User: The target is holo-[acyl-carrier-protein] synthase from Eubacteriales: MANNLFIRVGTDVIEIKRIRRASRNPKFLANYFSADEIRYLVSRKLSAELIAENYCAKMAFAKAIGTGFRIIRPNEITILRDRIGSPFIITTGRAKMLEEREHYEFNVSVAHCKDYATATVIVNRV

The starting design is a 93-residue minibinder: MSDEERRARRRAELGLEAADRATPGLGLDADVTYNPDRRQLEVVVRREDGEPVRAAVDLPPTANTFAALVVVIGAFMHNIVEALAEAREAENS

Co-folded model of the target and the binder:
Amino acid sequence: MANNLFIRVGTDVIEIKRIRRASRNPKFLANYFSADEIRYLVSRKLSAELIAENYCAKMAFAKAIGTGFRIIRPNEITILRDRIGSPFIITTGRAKMLEEREHYEFNVSVAHCKDYATATVIVNRV
Amino acid sequence: MSDEERRARRRAELGLEAADRATPGLGLDADVTYNPDRRQLEVVVRREDGEPVRAAVDLPPTANTFAALVVVIGAFMHNIVEALAEAREAENS
Repeated sequence: MANNLFIRVGTDVIEIKRIRRASRNPKFLANYFSADEIRYLVSRKLSAELIAENYCAKMAFAKAIGTGFRIIRPNEITILRDRIGSPFIITTGRAKMLEEREHYEFNVSVAHCKDYATATVIVNRV
Repeated sequence: MSDEERRARRRAELGLEAADRATPGLGLDADVTYNPDRRQLEVVVRREDGEPVRAAVDLPPTANTFAALVVVIGAFMHNIVEALAEAREAENS
């Protein structure tokens, strides 16, 4: 049996100021973020840094699986933080169906500095 | 740098820019390429104004799970965005 490793990496970078501008429109938040994410972000006072991190994670996810947003929508990818602040991904809708069909596992990292946010997603198969 | 190398780099940069424009998003994009033979990452961050930022780094042997790997790549990307912010401040001075 051949031992073939499946791994894909996606990453993204965004200027936080662009997120501040987009966030003034409530349709941006509703279209790009799940209800669970919006509750999390509101609990963090709609921090532009955290919004930017989560936005980058969705873009990194789409790059990692190679579909872009032609098949899945950004709000089907929920990025939350555990008790120690580590990010994790929950999928719904078509993203969940794809995850189950392909036997994907996801790992995510997020970060920001003063001006930029970034995220990295690794996808592998189990 | 020879003229041929400069032209080849320009074509690669234009190809990366065209691919980014086809991807929906609000800003700049970063691509990470993993070379398993060299255990090396190459990162290209395209900027709206200026040369792309490129970096390559060897992965440590201790990055042997996907959770550990994402942390290593994430720390590297954090350093990249700090470098981008510093370069932007220097350009604005």

Where does it sit?

Expert: All structures and binding effects here are computed, not measured. The binder's third helix lies across target strands carrying V13, Y116, T118, T120 and I122. Its first strand meets target V9, T11 and K63, and a loop reaches target F28 and Y55. Each design is built on and compared with the best so far, the incumbent.

User: Is L84→R expected to keep, gain or lose binding?

Expert: It is likely to lose a great deal. Binder L84, in the third helix, rests against target Y116, whereas arginine yields no reliable bound structure. A charged group probably suits this aromatic surface poorly.

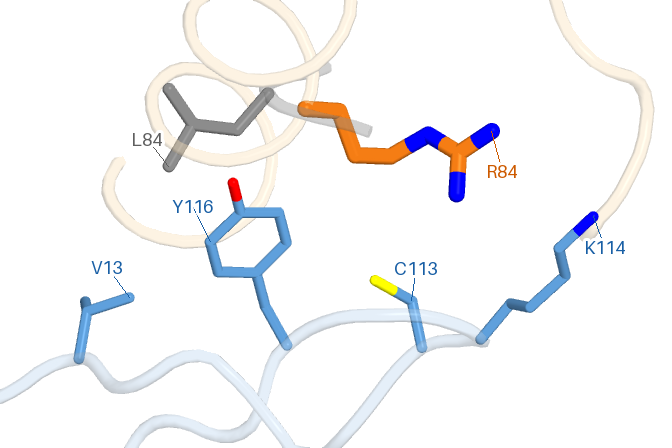
L84→R near target V13, C113, K114 and Y116, with the old side chain gray, the new one orange and target residues blue. These views use one predicted model apiece and draw its polar contacts as dashes; a bond that most other predictions lack is treated as absent in the text.

User: Is the L28→F version a better binder?

Expert: No, it is predicted to be poorer. This loop residue still touches target Y116 and adds a backbone hydrogen bond with target V13. However, the binder shifts and its A30 loses a backbone hydrogen bond to target K63, perhaps the price of fitting a larger ring.

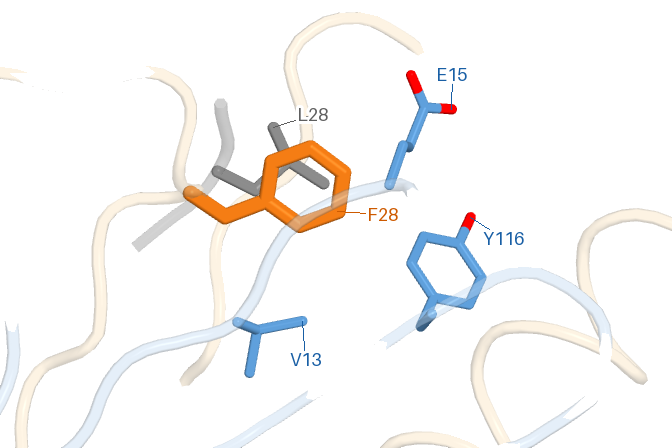
L28→F with target V13, E15 and Y116.

User: Will E89→Q let the binder engage more strongly?

Expert: No, about as strongly in the model, so the incumbent stays. Neutral glutamine gives up the third helix's salt bridge to target K114 and the binder moves, suggesting that this charge pair contributes little.

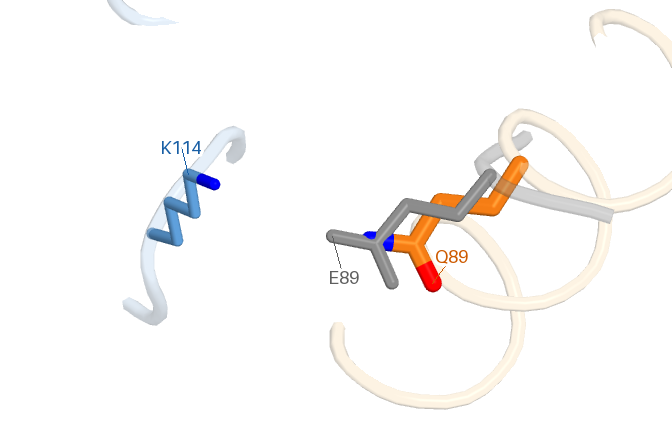
E89→Q with target K114.

User: If the binder carried F66→P, would binding get stronger?

Expert: No, it is expected to weaken sharply. Binder F66 lies against target I7 and N124, and with proline no convincing complex emerges. Proline removes the aromatic ring and may also distort the third helix.

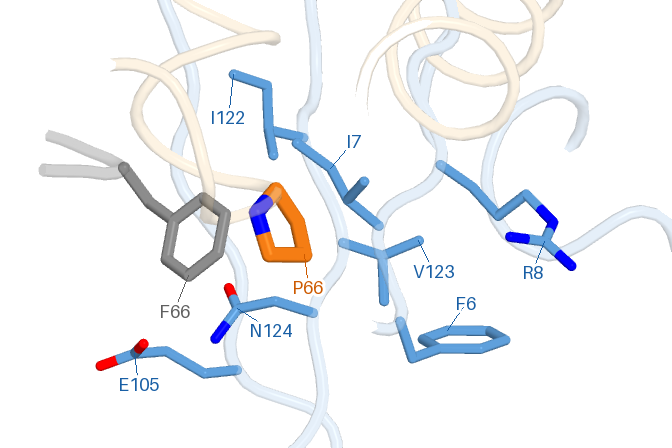
F66→P overlaid on the earlier pose, near target I7, I122 and N124.

User: How does L16→F alter recognition of the target?

Expert: Predicted recognition improves, making this the incumbent. Leucine in the second helix has no stable partner, while phenylalanine reaches target V9. The binder repositions and its E89 loses the bridge to target K114, but the added hydrophobic contact plausibly outweighs that.

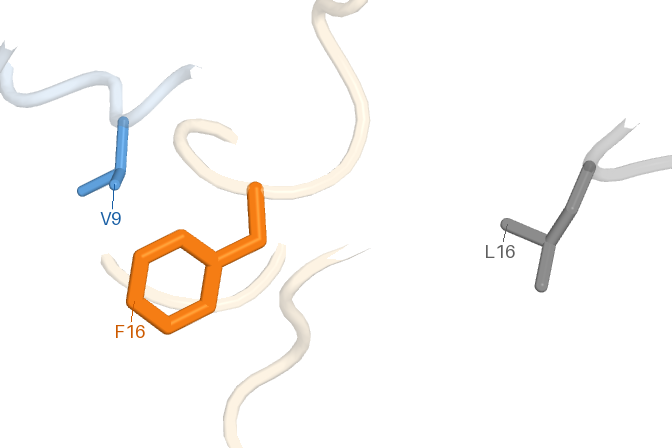
L16→F near target V9, with the old binder overlaid on the new pose.

User: What happens to affinity with V70→I/V81→I?

Expert: Predicted affinity rises, and both substitutions carry forward. In the third helix, position 70 keeps target N107, V108, T120 and I122 and adds S109. Position 81 keeps target V13, C113, Y116 and T118 and adds H112 and A117. An extra carbon apiece probably fills space against the strands, though neither substitution can be credited alone.

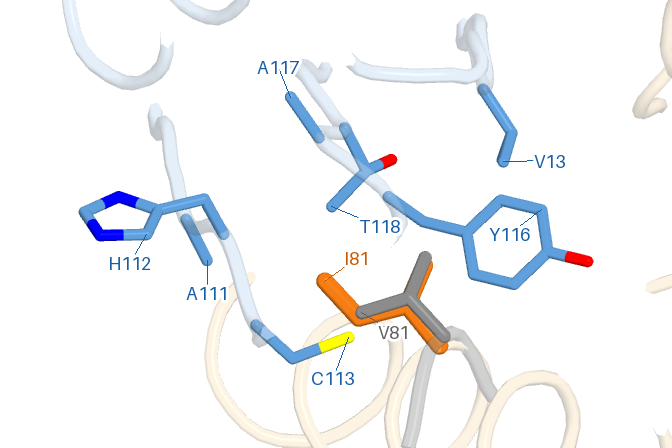
V81→I with target V13, H112, C113, Y116, A117 and T118.

User: Should T23→L keep, gain or lose binding?

Expert: It is likely to keep it, leaving the incumbent unchanged. Threonine in the second helix has no lasting contact in this pose, while leucine meets target Y32. The contacts do not explain why that brings no gain.

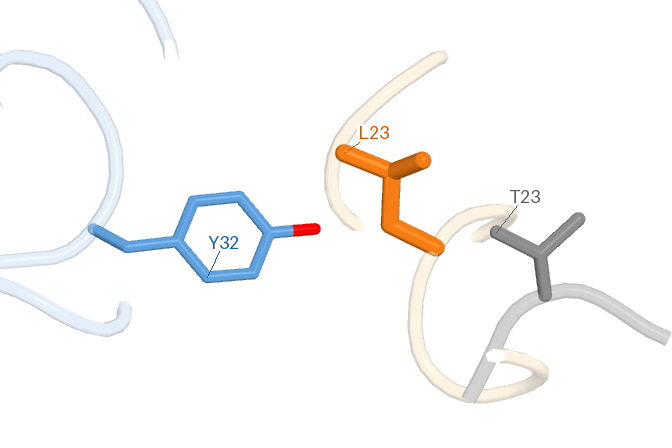
T23→L near target Y32, with the old binder overlaid on the new pose.

User: Does G27→P make a better binder than the incumbent?

Expert: Yes, it is predicted to be better, and it takes over. The loop glycine has no regular partner, and proline only grazes target R18. Elsewhere, the shifted binder brings L14 against target G68 and into a backbone hydrogen bond with target F69, although binder R11 approaches the likewise positive target K63. Proline may act indirectly by stiffening the loop.

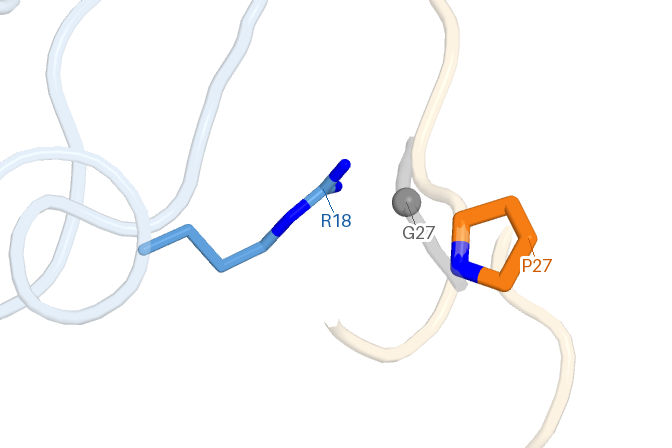
G27→P with target R18.

User: Will E13→K/R88→E strengthen engagement?

Expert: No, modelled engagement is far weaker. Position 13, in the first helix, loses its backbone hydrogen bond to target R70. Position 88, in the third, loses its salt bridge with target E15 and settles against target D115 and Y116, putting two acids together. The binder shifts, gaining some packing but losing its L14 contacts. Repulsion is plausible, but either substitution could be responsible.

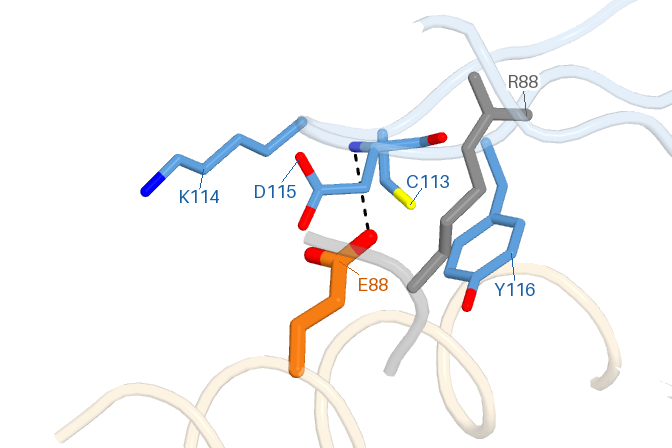
R88→E near target D115 and Y116, with the old binder overlaid on the new pose.

User: Would binding get stronger with L41→I/L69→V?

Expert: No, it is predicted to weaken. Position 41, in the second strand, loses a faint contact with target V9, while the shortened helical residue 69 still meets target I122. The binder moves, separating its L14 from target G68 and its F16 from target A62. Side chains branching nearer the backbone may fit less well here.

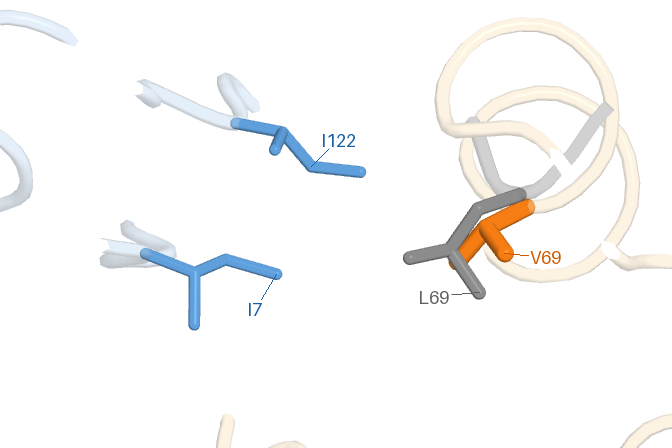
L69→V with target I7 and I122.

User: How does D20→N/P24→L affect recognition?

Expert: Computed recognition worsens greatly. In the second helix, position 20 goes from brushing target R18 and Y55 to hydrogen bonding with target Y32 and Y55. Loop position 24 switches its backbone hydrogen bond from target R21 to R18 and nestles among target R18, I19, F28 and Y55. Yet binder L14 releases target G68 and F69, which may cost more than those gains provide.

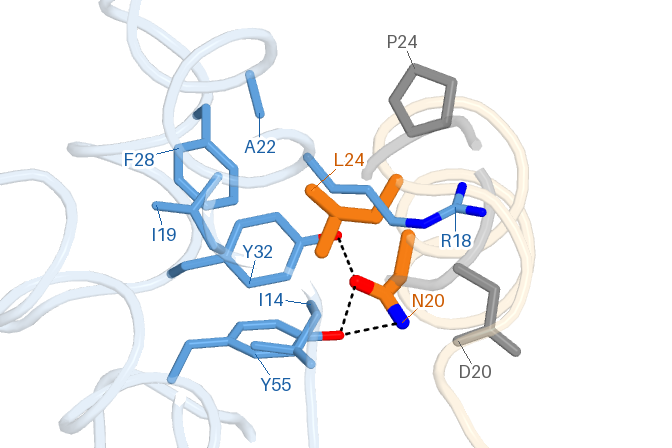
D20→N/P24→L with target R18, I19, F28, Y32 and Y55.

User: What does A22→V/M77→F do to affinity?

Expert: Predicted affinity falls steeply. Binder A22, in the second helix, fits against target F28 and Y32, and M77, in the third, against target T118. The variant has no dependable placement. Either bulkier side chain could crowd a close fit.

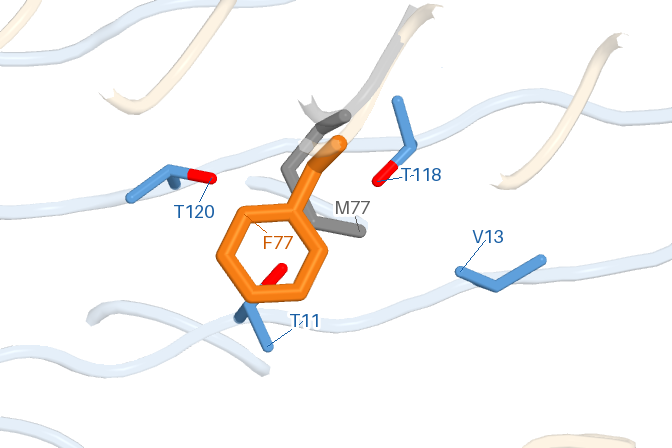
M77→F with target T11, V13, T118 and T120.

User: Is L14→I/R88→E likely to keep, gain or lose binding?

Expert: A large loss is expected. Position 14, in the first helix, lets go of target G68 and F69. Glutamate 88 hydrogen bonds to target Y116 but faces target E15 with a like charge instead of a salt bridge. Binder F16 also leaves target A62 and K63 as the pose changes. Lost loop contacts and repulsion could both contribute.

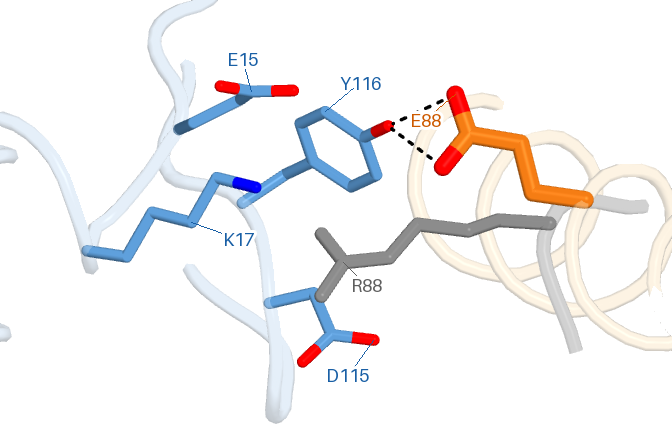
R88→E with target E15, K17, D115 and Y116.

User: Is the A18→V/E89→Y design a better binder?

Expert: No, it is predicted to be far poorer. Position 18, in the second helix, trades a backbone hydrogen bond to target Y32 for a glancing contact with target V9. Binder E89 pairs with target K114 again in the incumbent, while tyrosine only skims it. The binder rearranges, gaining other packing but losing its L14 contacts. Since E89→Q is tolerated, added bulk at either position seems a likelier cause than the missing charge.

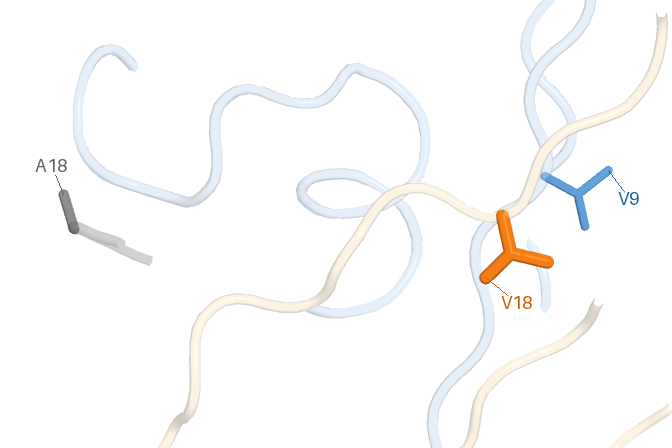
A18→V near target V9, with the old binder overlaid on the new pose.

User: Will I81→R/L84→V make the binder engage more strongly?

Expert: No, much less strongly, by prediction. Binder I81 sits among target V13, Y116, T118 and their neighbours, and binder L84 also leans on Y116. The variant gives no credible complex, possibly because it buries a charge while shortening an adjacent hydrophobic side chain.

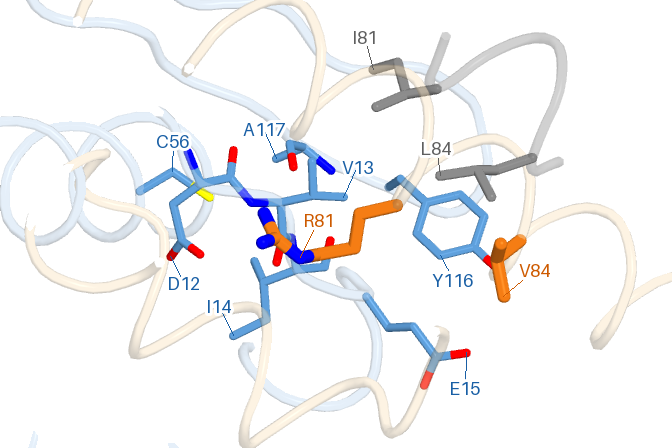
I81→R/L84→V overlaid on the earlier pose, near target V13, E15, Y116 and A117.

User: If it carried P24→G/A30→T, would binding strengthen?

Expert: Yes, predicted binding gets stronger, and this becomes the incumbent. Position 24 loses its backbone hydrogen bond to target R21 and only brushes target R18. Strand position 30 exchanges packing against target T11 and D12 and a backbone hydrogen bond to target K63 for light contacts. Some other packing goes too, but binder G25 gains a backbone hydrogen bond to target R18, binder M77 reaches target T11, and binder D29 escapes the like charge of target D12. A more flexible loop may help, though the substitutions' effects cannot be separated.

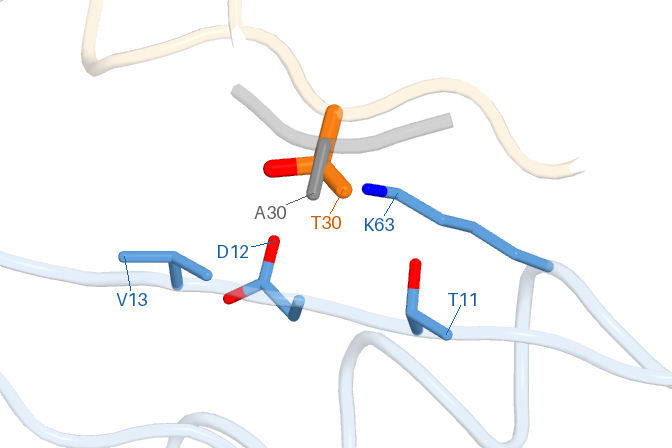
A30→T with target T11, D12, V13 and K63.

User: How does E13→R change recognition?

Expert: Modelled recognition is unchanged, and the incumbent stands. Both residues make the backbone hydrogen bond to target R70, so charge here seems unimportant. That casts suspicion on R88→E in the E13→K/R88→E design, without proving it responsible.

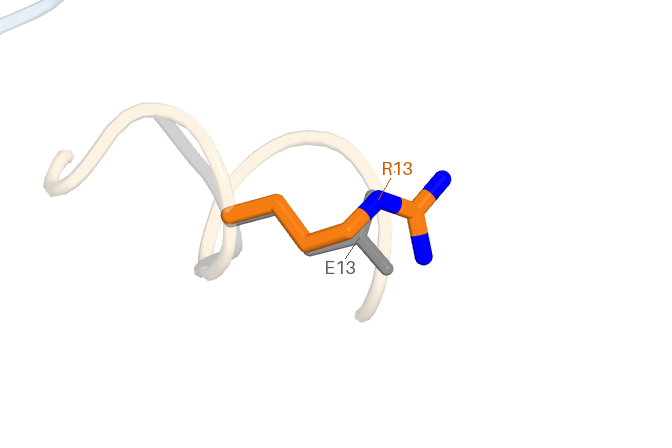
E13→R, with no target residue close enough to draw.

User: What happens to affinity when A85→P is introduced?

Expert: Expected affinity drops sharply. Binder A85 sits against target Y116, and the variant cannot be placed with confidence. Proline lacks the amide hydrogen needed for helical hydrogen bonding, so it probably disrupts the third helix.

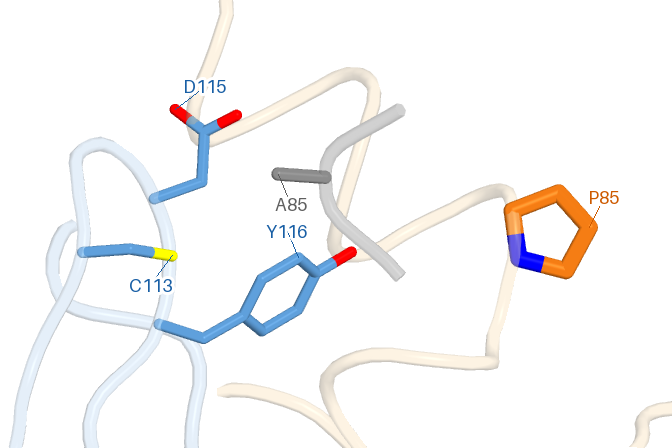
A85→P overlaid on the earlier pose, near target C113, D115 and Y116.

User: Which design is best overall?

Expert: The one carrying L16→F/P24→G/G27→P/A30→T/V70→I/V81→I, which has a confidently modelled interface and is predicted to bind far better than the start: MSDEERRARRRAELGFEAADRATGGLPLDTDVTYNPDRRQLEVVVRREDGEPVRAAVDLPPTANTFAALIVVIGAFMHNIIEALAEAREAENS

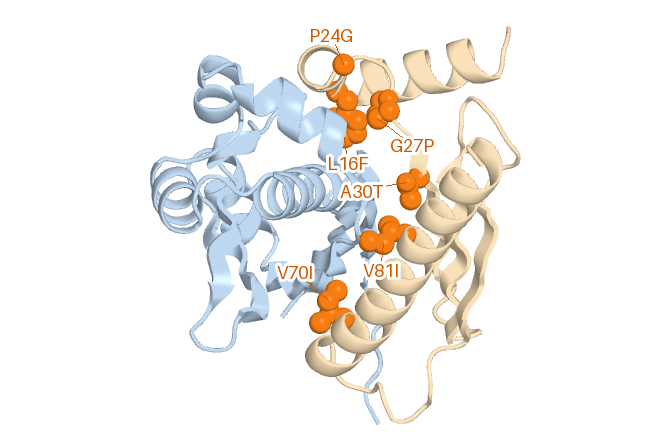
The final complex, with the target pale blue, the binder pale orange and side chains differing from the start as orange spheres.

User: What does this target want from a binder?

Expert: The predictions favor an unbroken, hydrophobic helix face against the target's strands: binder F66 and L69 near target I122, isoleucines at 70 and 81, and L84 and A85 against target Y116. They also favor keeping binder R88 opposite the acidic target E15.

On the other side, they favor an aromatic residue at binder position 16, which ends up against target M59, A62, K63, G68 and F69, with binder L14 holding the same target loop. Proline suits binder loop position 27, and glycine at 24 works together with threonine at 30. Charge at binder positions 13 and 89 appears to matter little.

They argue against proline at binder positions 66 and 85 and arginine at 84. From paired substitutions only, they also caution against arginine at 81, glutamate at 88 and extra bulk at 18, 22 or 77. New local contacts are no assurance of better predicted binding when existing ones are lost elsewhere.